The starting design is a 76-residue minibinder that lays two helices against a bacterial Activator of Hsp90 ATPase homologue 1/2-like C-terminal domain-containing protein.

Target sequence: MDGHPSFPDPVTKSIDIQAAPTTVWQALTDPVRMPAWMSEEPLEVVTDWAIGSPIVIRGVLHGRLRFENSGIVRVFEAGRALEYSHWSSLSRRALADAPENHVGIALRLHPSDHGTRLELYLSNLGHYAVYGHMNFYWEVTLAVLKRYCEAEAR

Starting binder sequence: DDEDRKLVKKIFKKFRKYLKEIRKYKKENDDIDEDEIIFILDFLEIAANRLFIFLRPSFDGNFDIIFIELFKELLK

A model of the two together, with the target as the first chain:
């Protein structure tokens, strides 16, 4: 671990979505809708969004490689903010499922003149491969989410 | 779409910068665990495929070639 690259932590991103905050919030929190913007392959989201309860996201990569992302709901303020922790079974060989390796994923909505401004905060990205995956996954995924929400608003 | 092209260029620039840092790290650390290399490649492939699928209708060019060249740089 000594000498590996150091990247930004936390990472912040923002995007303007031309859809009402209620539309964006539903896309972000409805386990039936979440798969549509989170993955191009089958995805299952299991959560009741109760603070302290699990959030589990199960999926398949390339039609064959099953994975499970697990975490705990940290913040849930309806229509305004959410946060959960994240650890992926894909990292199990390199990073133990331990608190020091749990990524924080936080999203906050702000009404705007043309819809919604969505802010993303990614924290605890100390490992360079975790940084690379989370940073680029969410950069693309926010754009996919924007397109999804704007299509729903039509 | 001009906004999609701007987004792609921004993501590509960040992605290429990240890959250069990993390649530098790999060259400076011959004892990198093979599992770490596989881990990095799996995550980067996921991000690249999502970007490719999301932006393919907006491209008029050689997007696949660009990703191949980026992966070649990582594997050196």
């Amino acid at each position: 671990m000594d000498g590996h690259p150091s990247f930004p932590d936390p990472v912040t991103k923002s995007i303007d979505i031309q859809a009402a905050p209620t539309t964006v919030w539903q896309a972000l929190t409805d386990p039936v809708r979440m798969p549509a913007w989170m993955s191009e392959e089958p995805l299952e989201v299991v959560t009741d969004w109760a603070i302290g309860s699990p959030i589990v996201i199960r999926g398949v990569l390339h039609g064959r490689l099953r994975f499970e992302n697990s975490g705990i709901v940290r913040v849930f303020e309806a229509g305004r903010a959410l946060e959960y922790s994240h650890w992926s079974s894909l990292s199990r060989r390199a990073l133990a499922d331990a608190p020091e390796n749990h990524v924080g994923i936080a999203l906050r909505l702000h009404p705007s003149d043309h819809g919604t401004r969505l802010e993303l905060y990614l924290s605890n990205l100390g490992h360079y491969a975790v940084y690379g995956h989370m940073n680029f996954y969410w950069e693309v995924t926010l754009a996919v989410l924007k397109r999804y929400c704007e299509a729903e608003a039509r | 779409d001009d906004e999609d092209r701007k987004l792609v260029k921004k993501i590509f620039k960040k992605f290429r910068k990240y890959l250069k840092e990993i390649r530098k790290y790999k060259k400076e650390n011959d004892d990198i665990d093979e599992d770490e290399i596989i881990f990095i490649l799996d995550f980067l492939e996921i991000a690249a495929n999502r970007l490719f699928i999301f932006l393919r209708p907006s491209f008029d060019g050689n997007f696949d070639i660009i990703f191949i060249e980026l992966f070649k740089e990582l594997l050196k």

All structures and changes in binding described here are predicted, not measured. On the binder's first helix, Phe15 and Tyr18 meet target Phe136, while Glu21, Ile22 and Tyr25 face the target's N-terminal loop. On the second, Phe39 and Phe43 lie against target Leu90, Ile46 touches target Leu61, and Arg50 pairs with target Glu40. Each candidate makes replacements in the reference, the best binder so far, and is judged against it.

Placed in the starting design, p.Phe39Leu shifts predicted binding favorably. The leucine keeps target Ser91 and Ala129 and trades Leu90, Ala94 and His127 for Leu95. Binder Asp35 and Glu36 gain contacts, suggesting that a smaller side chain lets this end of the second helix settle better. This candidate becomes the reference.

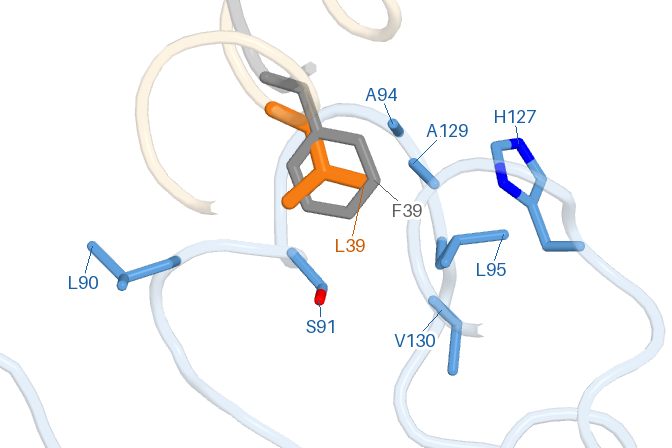
Close-up of p.Phe39Leu, with the old side chain gray, the new one orange, and target residues including Ser91, Leu95 and Ala129 blue. Here and below, any dashes link polar atoms that lie close in one sampled model; the discussion ignores those that don't recur across predictions.

Introduce p.Ile22Val and the result is no real shift in predicted binding. The shorter valine loses target Phe7 but holds Tyr128, so the Phe7 contact seems dispensable at this position. The reference keeps Ile22.

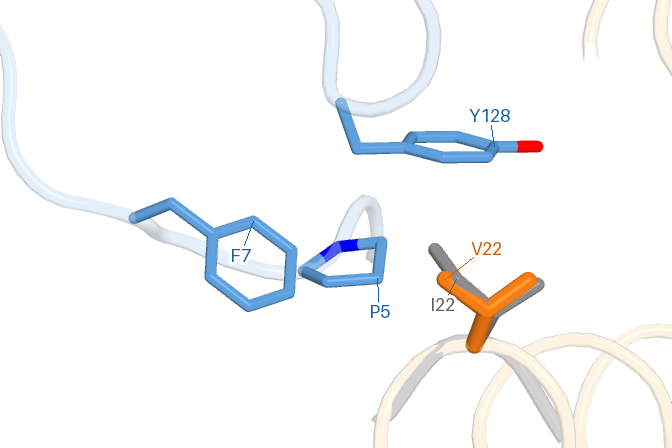
p.Ile22Val beside target Pro5, Phe7 and Tyr128.

With p.Lys10Asp, modelled binding stays about where it was. The first helix gives up a salt bridge to target Glu139, and the aspartate finds no lasting partner. That bridge apparently adds little, perhaps because binder Lys14 also pairs with the glutamate. Lys10 stays.

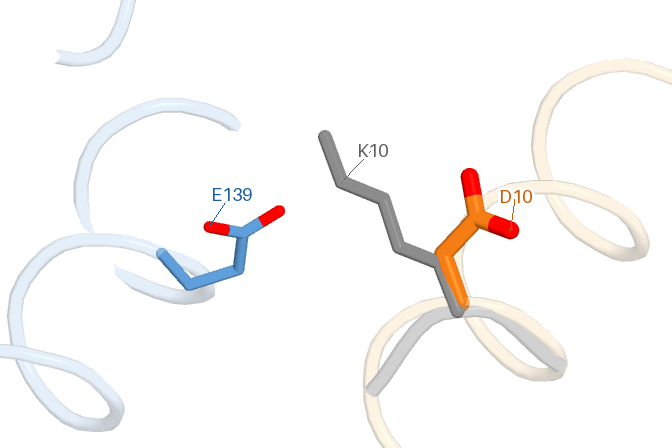
p.Lys10Asp with target Glu139.

In the reference, p.Tyr18Met shifts predicted binding sharply for the worse. The tyrosine sits among target Phe7, Tyr131, Gly132 and Phe136 and hydrogen-bonds to the backbone of Tyr128. With methionine, the binder cannot be placed reliably, plausibly because a flexible chain fills this aromatic patch less well than a ring. Tyr18 is retained.

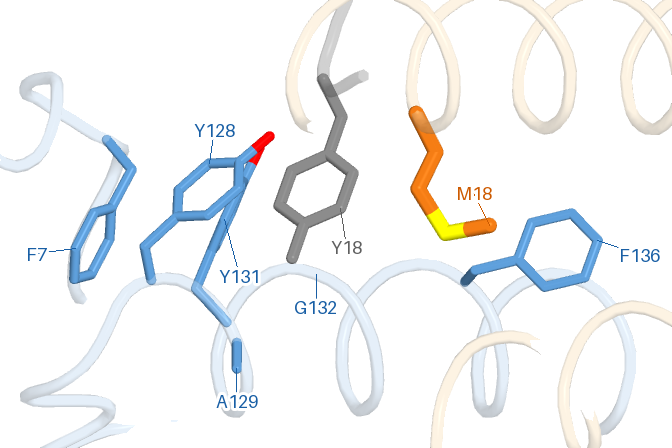
p.Tyr18Met among target Phe7, Tyr128, Tyr131 and Phe136.

Introducing p.Tyr25Asn brings a decline in predicted binding. Late in the first helix, the tyrosine touches target His4, Pro5 and Tyr128, whereas asparagine reaches only Pro5. Its short reach may be the cost, and the replacement is dropped.

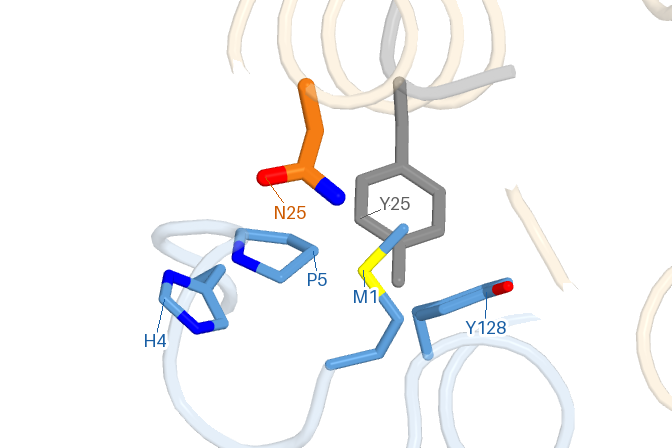
p.Tyr25Asn near target His4, Pro5 and Tyr128.

When it comes to p.Asn29Gln + p.Ile32Met + p.Arg50Glu, computed binding gets far worse. No dependable pose emerges, and the reference stands. Binder loop residues Asn29 and Ile32 hardly engage the target, but Arg50 bridges to target Glu40, lies against Tyr137, and hydrogen-bonds to Thr141 and the Trp37 backbone. Reversing its charge is the likeliest cause, though it is not tested alone.

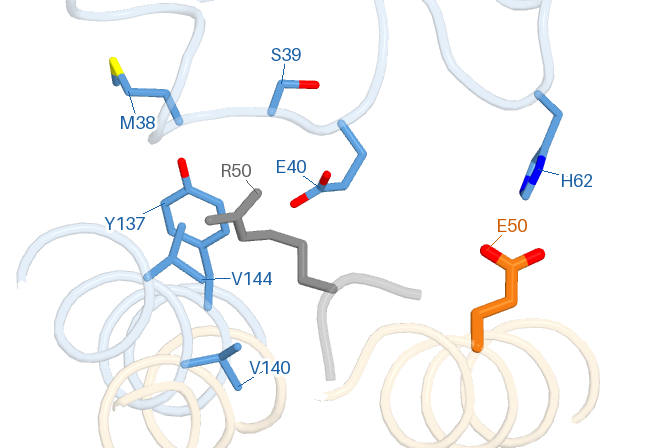
p.Arg50Glu, overlaid on the reference pose, with target Glu40, Tyr137 and Val140.

Placing p.Glu21Gln in the reference leaves predicted binding essentially unchanged. Both side chains rest against target Phe7, which suggests that the negative charge contributes little there. The replacement is not carried forward.

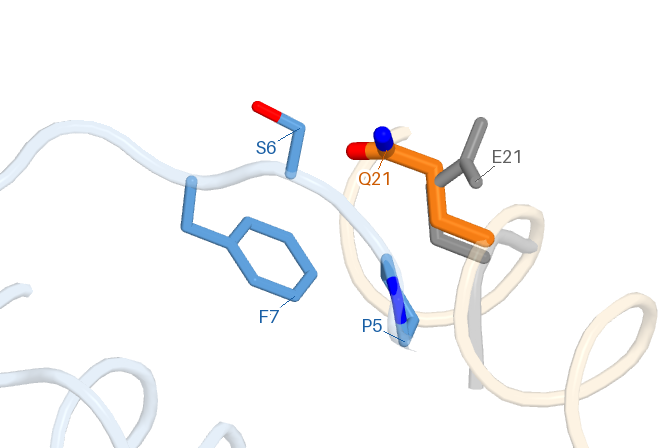
p.Glu21Gln beside target Pro5, Ser6 and Phe7.

Introduce p.Leu7Lys + p.Phe43Met + p.Arg50Tyr and a steep decline in predicted binding follows. In the reference, Leu7 only grazes target Glu139 and Ala143, while Phe43 meets target Leu90, Ala129 and His133. Losing that ring or the polar network of binder Arg50 could each be responsible, but there is no trustworthy pose to inspect. None is kept.

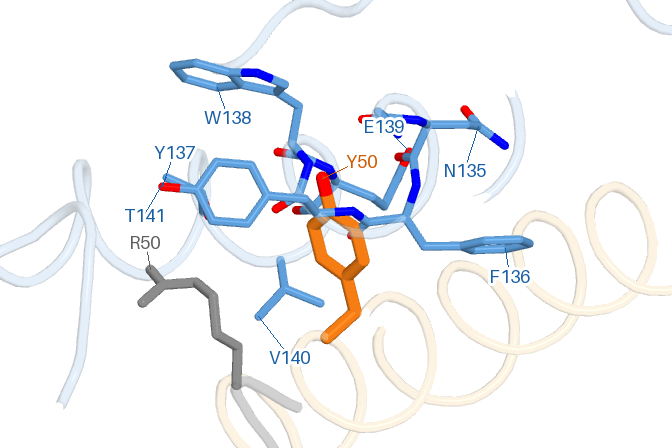
p.Arg50Tyr, overlaid on the reference pose, with target Tyr137, Val140 and Thr141.

For p.Leu7Phe + p.Arg50Leu + p.Ile53Tyr, modelled binding gets much worse. Binder Arg50 and Ile53 both contact target Glu40 in the reference, and leucine can supply neither a salt bridge nor side-chain hydrogen bonds. The added aromatic bulk may also interfere. The candidate's placement is uncertain, and it is set aside.

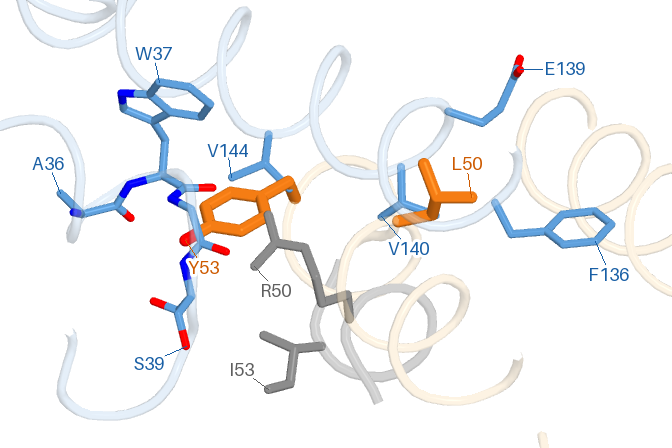
p.Arg50Leu + p.Ile53Tyr, overlaid on the reference pose, near target Trp37, Met38 and Val140.

Set into the reference, p.Glu21Phe shifts predicted binding strongly for the better. Where glutamate touches only target Phe7, the ring also reaches Pro5, Tyr128 and Tyr131. Filling this largely aromatic cluster seems to outweigh what binder Tyr18 gives up: contacts with target Phe7 and Tyr131 and its backbone hydrogen bond. This is the new reference.

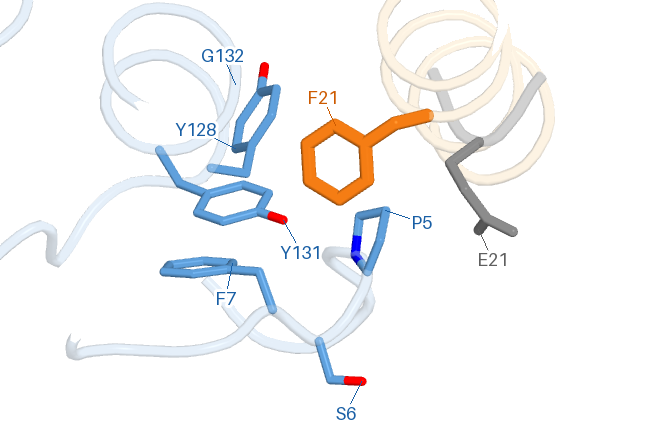
p.Glu21Phe, with the old binder overlaid on the new pose, among target Pro5, Phe7, Tyr128 and Tyr131.

Introducing p.Ile46Ala produces a large drop in computed binding. From the middle of the second helix, isoleucine presses against target Leu61 and His133. Alanine merely brushes target Leu61 and His62, and the binder moves, so hydrophobic bulk here probably helps seat the helix. Ile46 stays.

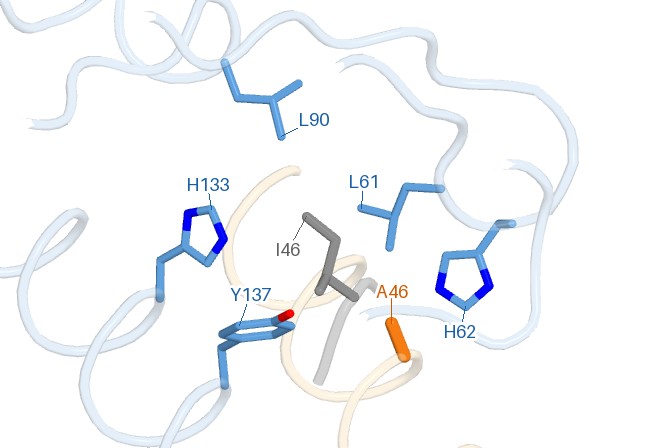
p.Ile46Ala with target Leu61, His62 and His133.

As for p.Ile11Val, predicted binding stays roughly level. Valine preserves the first helix's nonpolar contacts with target Phe136 and Val140 while losing Glu139, so a smaller branched side chain appears sufficient. The reference is unchanged.

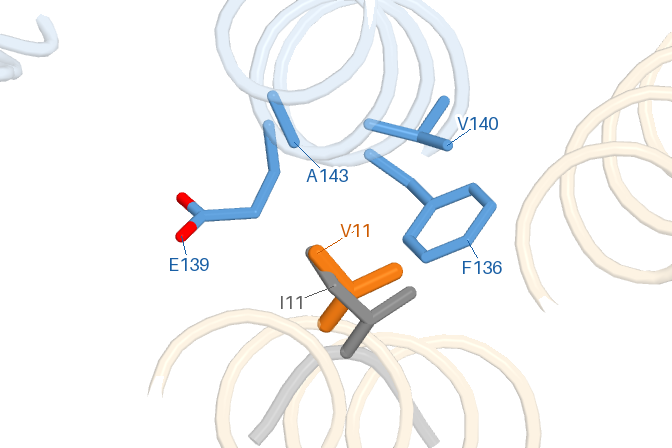
p.Ile11Val against target Phe136, Glu139 and Val140.

Added to the reference, p.Glu45Ser + p.Ala47Asp + p.Pro57Ala shifts predicted binding favorably. Ser45 keeps the hydrogen bond to target His62, Asp47 adds one to target His133 while still touching Phe136, and Ala57 loses a marginal contact with target Arg147. The new hydrogen bond is a plausible contributor, but the effects cannot be separated. All three second-helix replacements are carried forward.

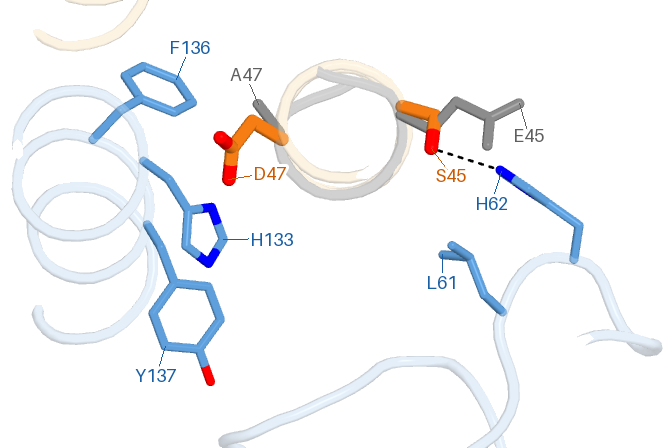
p.Glu45Ser + p.Ala47Asp with target His62, His133 and Phe136.

Introduce p.Glu28Arg + p.Ile40Leu + p.Arg50Asn and modelled binding falls steeply. Binder Glu28 has no stable target contact, and the change at Ile40, beside target Tyr128, is conservative. Suspicion therefore falls on Asn50, which is neutral and probably too short for the arginine's partners, although no reliable pose confirms this. The candidate is dropped.

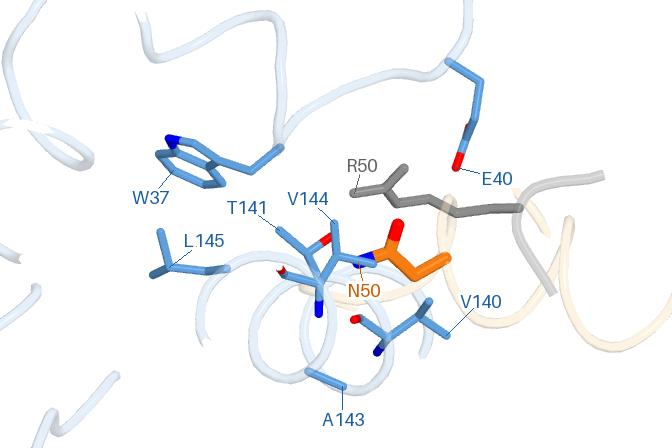
p.Arg50Asn, overlaid on the reference pose, with target Trp37, Glu40 and Thr141.

With p.Tyr25Gln, expected binding holds about steady. Glutamine loses target Pro5 but keeps Tyr128, the reverse of asparagine earlier. Reaching target Tyr128 may thus matter more than having a ring, though the two candidates come from different references. Tyr25 remains.

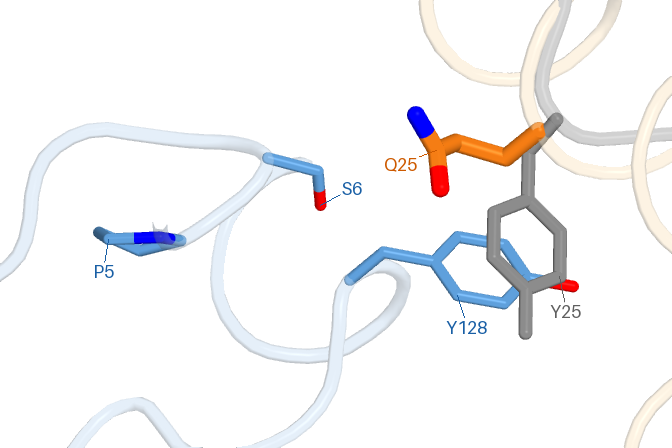
p.Tyr25Gln near target Pro5, Ser6 and Tyr128.

In the reference, p.Lys14Glu leaves predicted binding much as it was. The side chain still lies against target Phe136 and Glu139. It loses the salt bridge to the latter but no longer puts a positive charge near target Lys13, and these effects may cancel. Lys14 is kept.

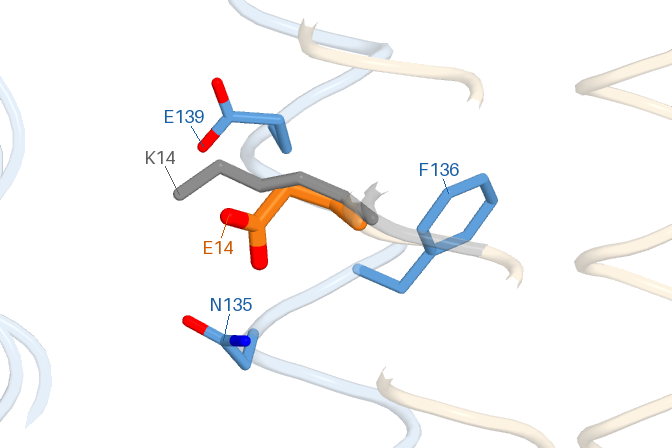
p.Lys14Glu beside target Asn135, Phe136 and Glu139.

Introducing p.Ile40Arg + p.Asp47Thr + p.Ser58Asp gives a large decline in predicted binding. Binder Arg40 leaves target Tyr128 and hydrogen-bonds to Ser91 and His133, while binder positions 47 and 58 lose their hydrogen bonds to target His133 and Arg147, respectively. The pose changes, taking binder Tyr18 off target His133 and Phe136. The new contacts apparently fail to compensate, though no single replacement can be blamed. None is adopted.

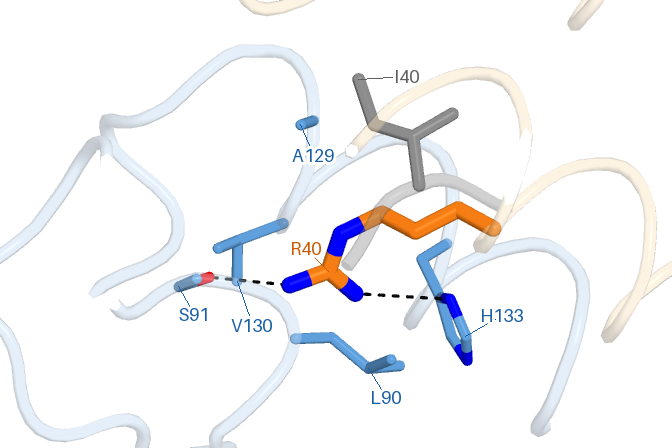
p.Ile40Arg, with the old binder overlaid on the new pose, among target Leu90, Ser91, Ala129 and His133.

The best design overall carries p.Glu21Phe + p.Phe39Leu + p.Glu45Ser + p.Ala47Asp + p.Pro57Ala. It is predicted to bind far better than the start, with a confidently modelled interface.

Final binder sequence: DDEDRKLVKKIFKKFRKYLKFIRKYKKENDDIDEDEIILILDFLSIDANRLFIFLRASFDGNFDIIFIELFKELLK

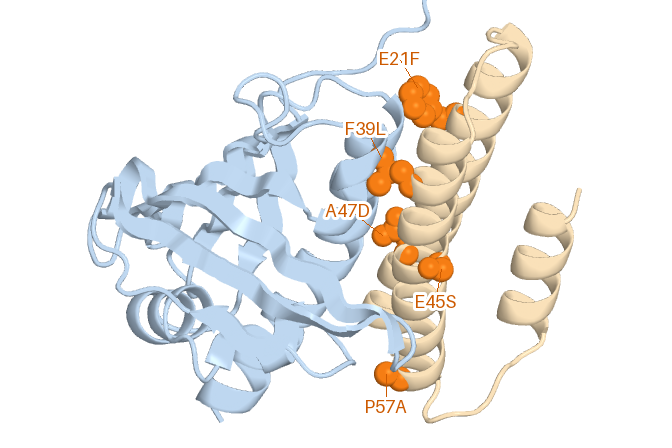
The whole final complex, with the target pale blue, the binder pale orange, and side chains that differ from the start as orange spheres.

On the binder's first helix, the predictions favor aromatic rings at positions 18 and 21: tyrosine against target Gly132, His133 and Phe136, and phenylalanine among target Phe7, Tyr128 and Tyr131. Binder position 25 seems to need enough length to reach target Tyr128. Taken singly, binder positions 11 and 22 tolerate valine, and 10 and 14 tolerate charge reversal.

On the second helix, they favor leucine over phenylalanine at 39, a substantial hydrophobic side chain at 46 against target Leu61, and Ser45, Asp47 and Ala57 as a set, with hydrogen bonds to target His62 and His133. Binder Arg50 appears to anchor the polar site around target Glu40 and Thr141, since every candidate lacking it fares far worse, although each also carries other replacements. The changes to avoid are removing that arginine, trading the ring at 18 for a flexible chain, trimming 46 to alanine, shortening 25 to asparagine, and combining Arg40, Thr47 and Asp58 in the binder.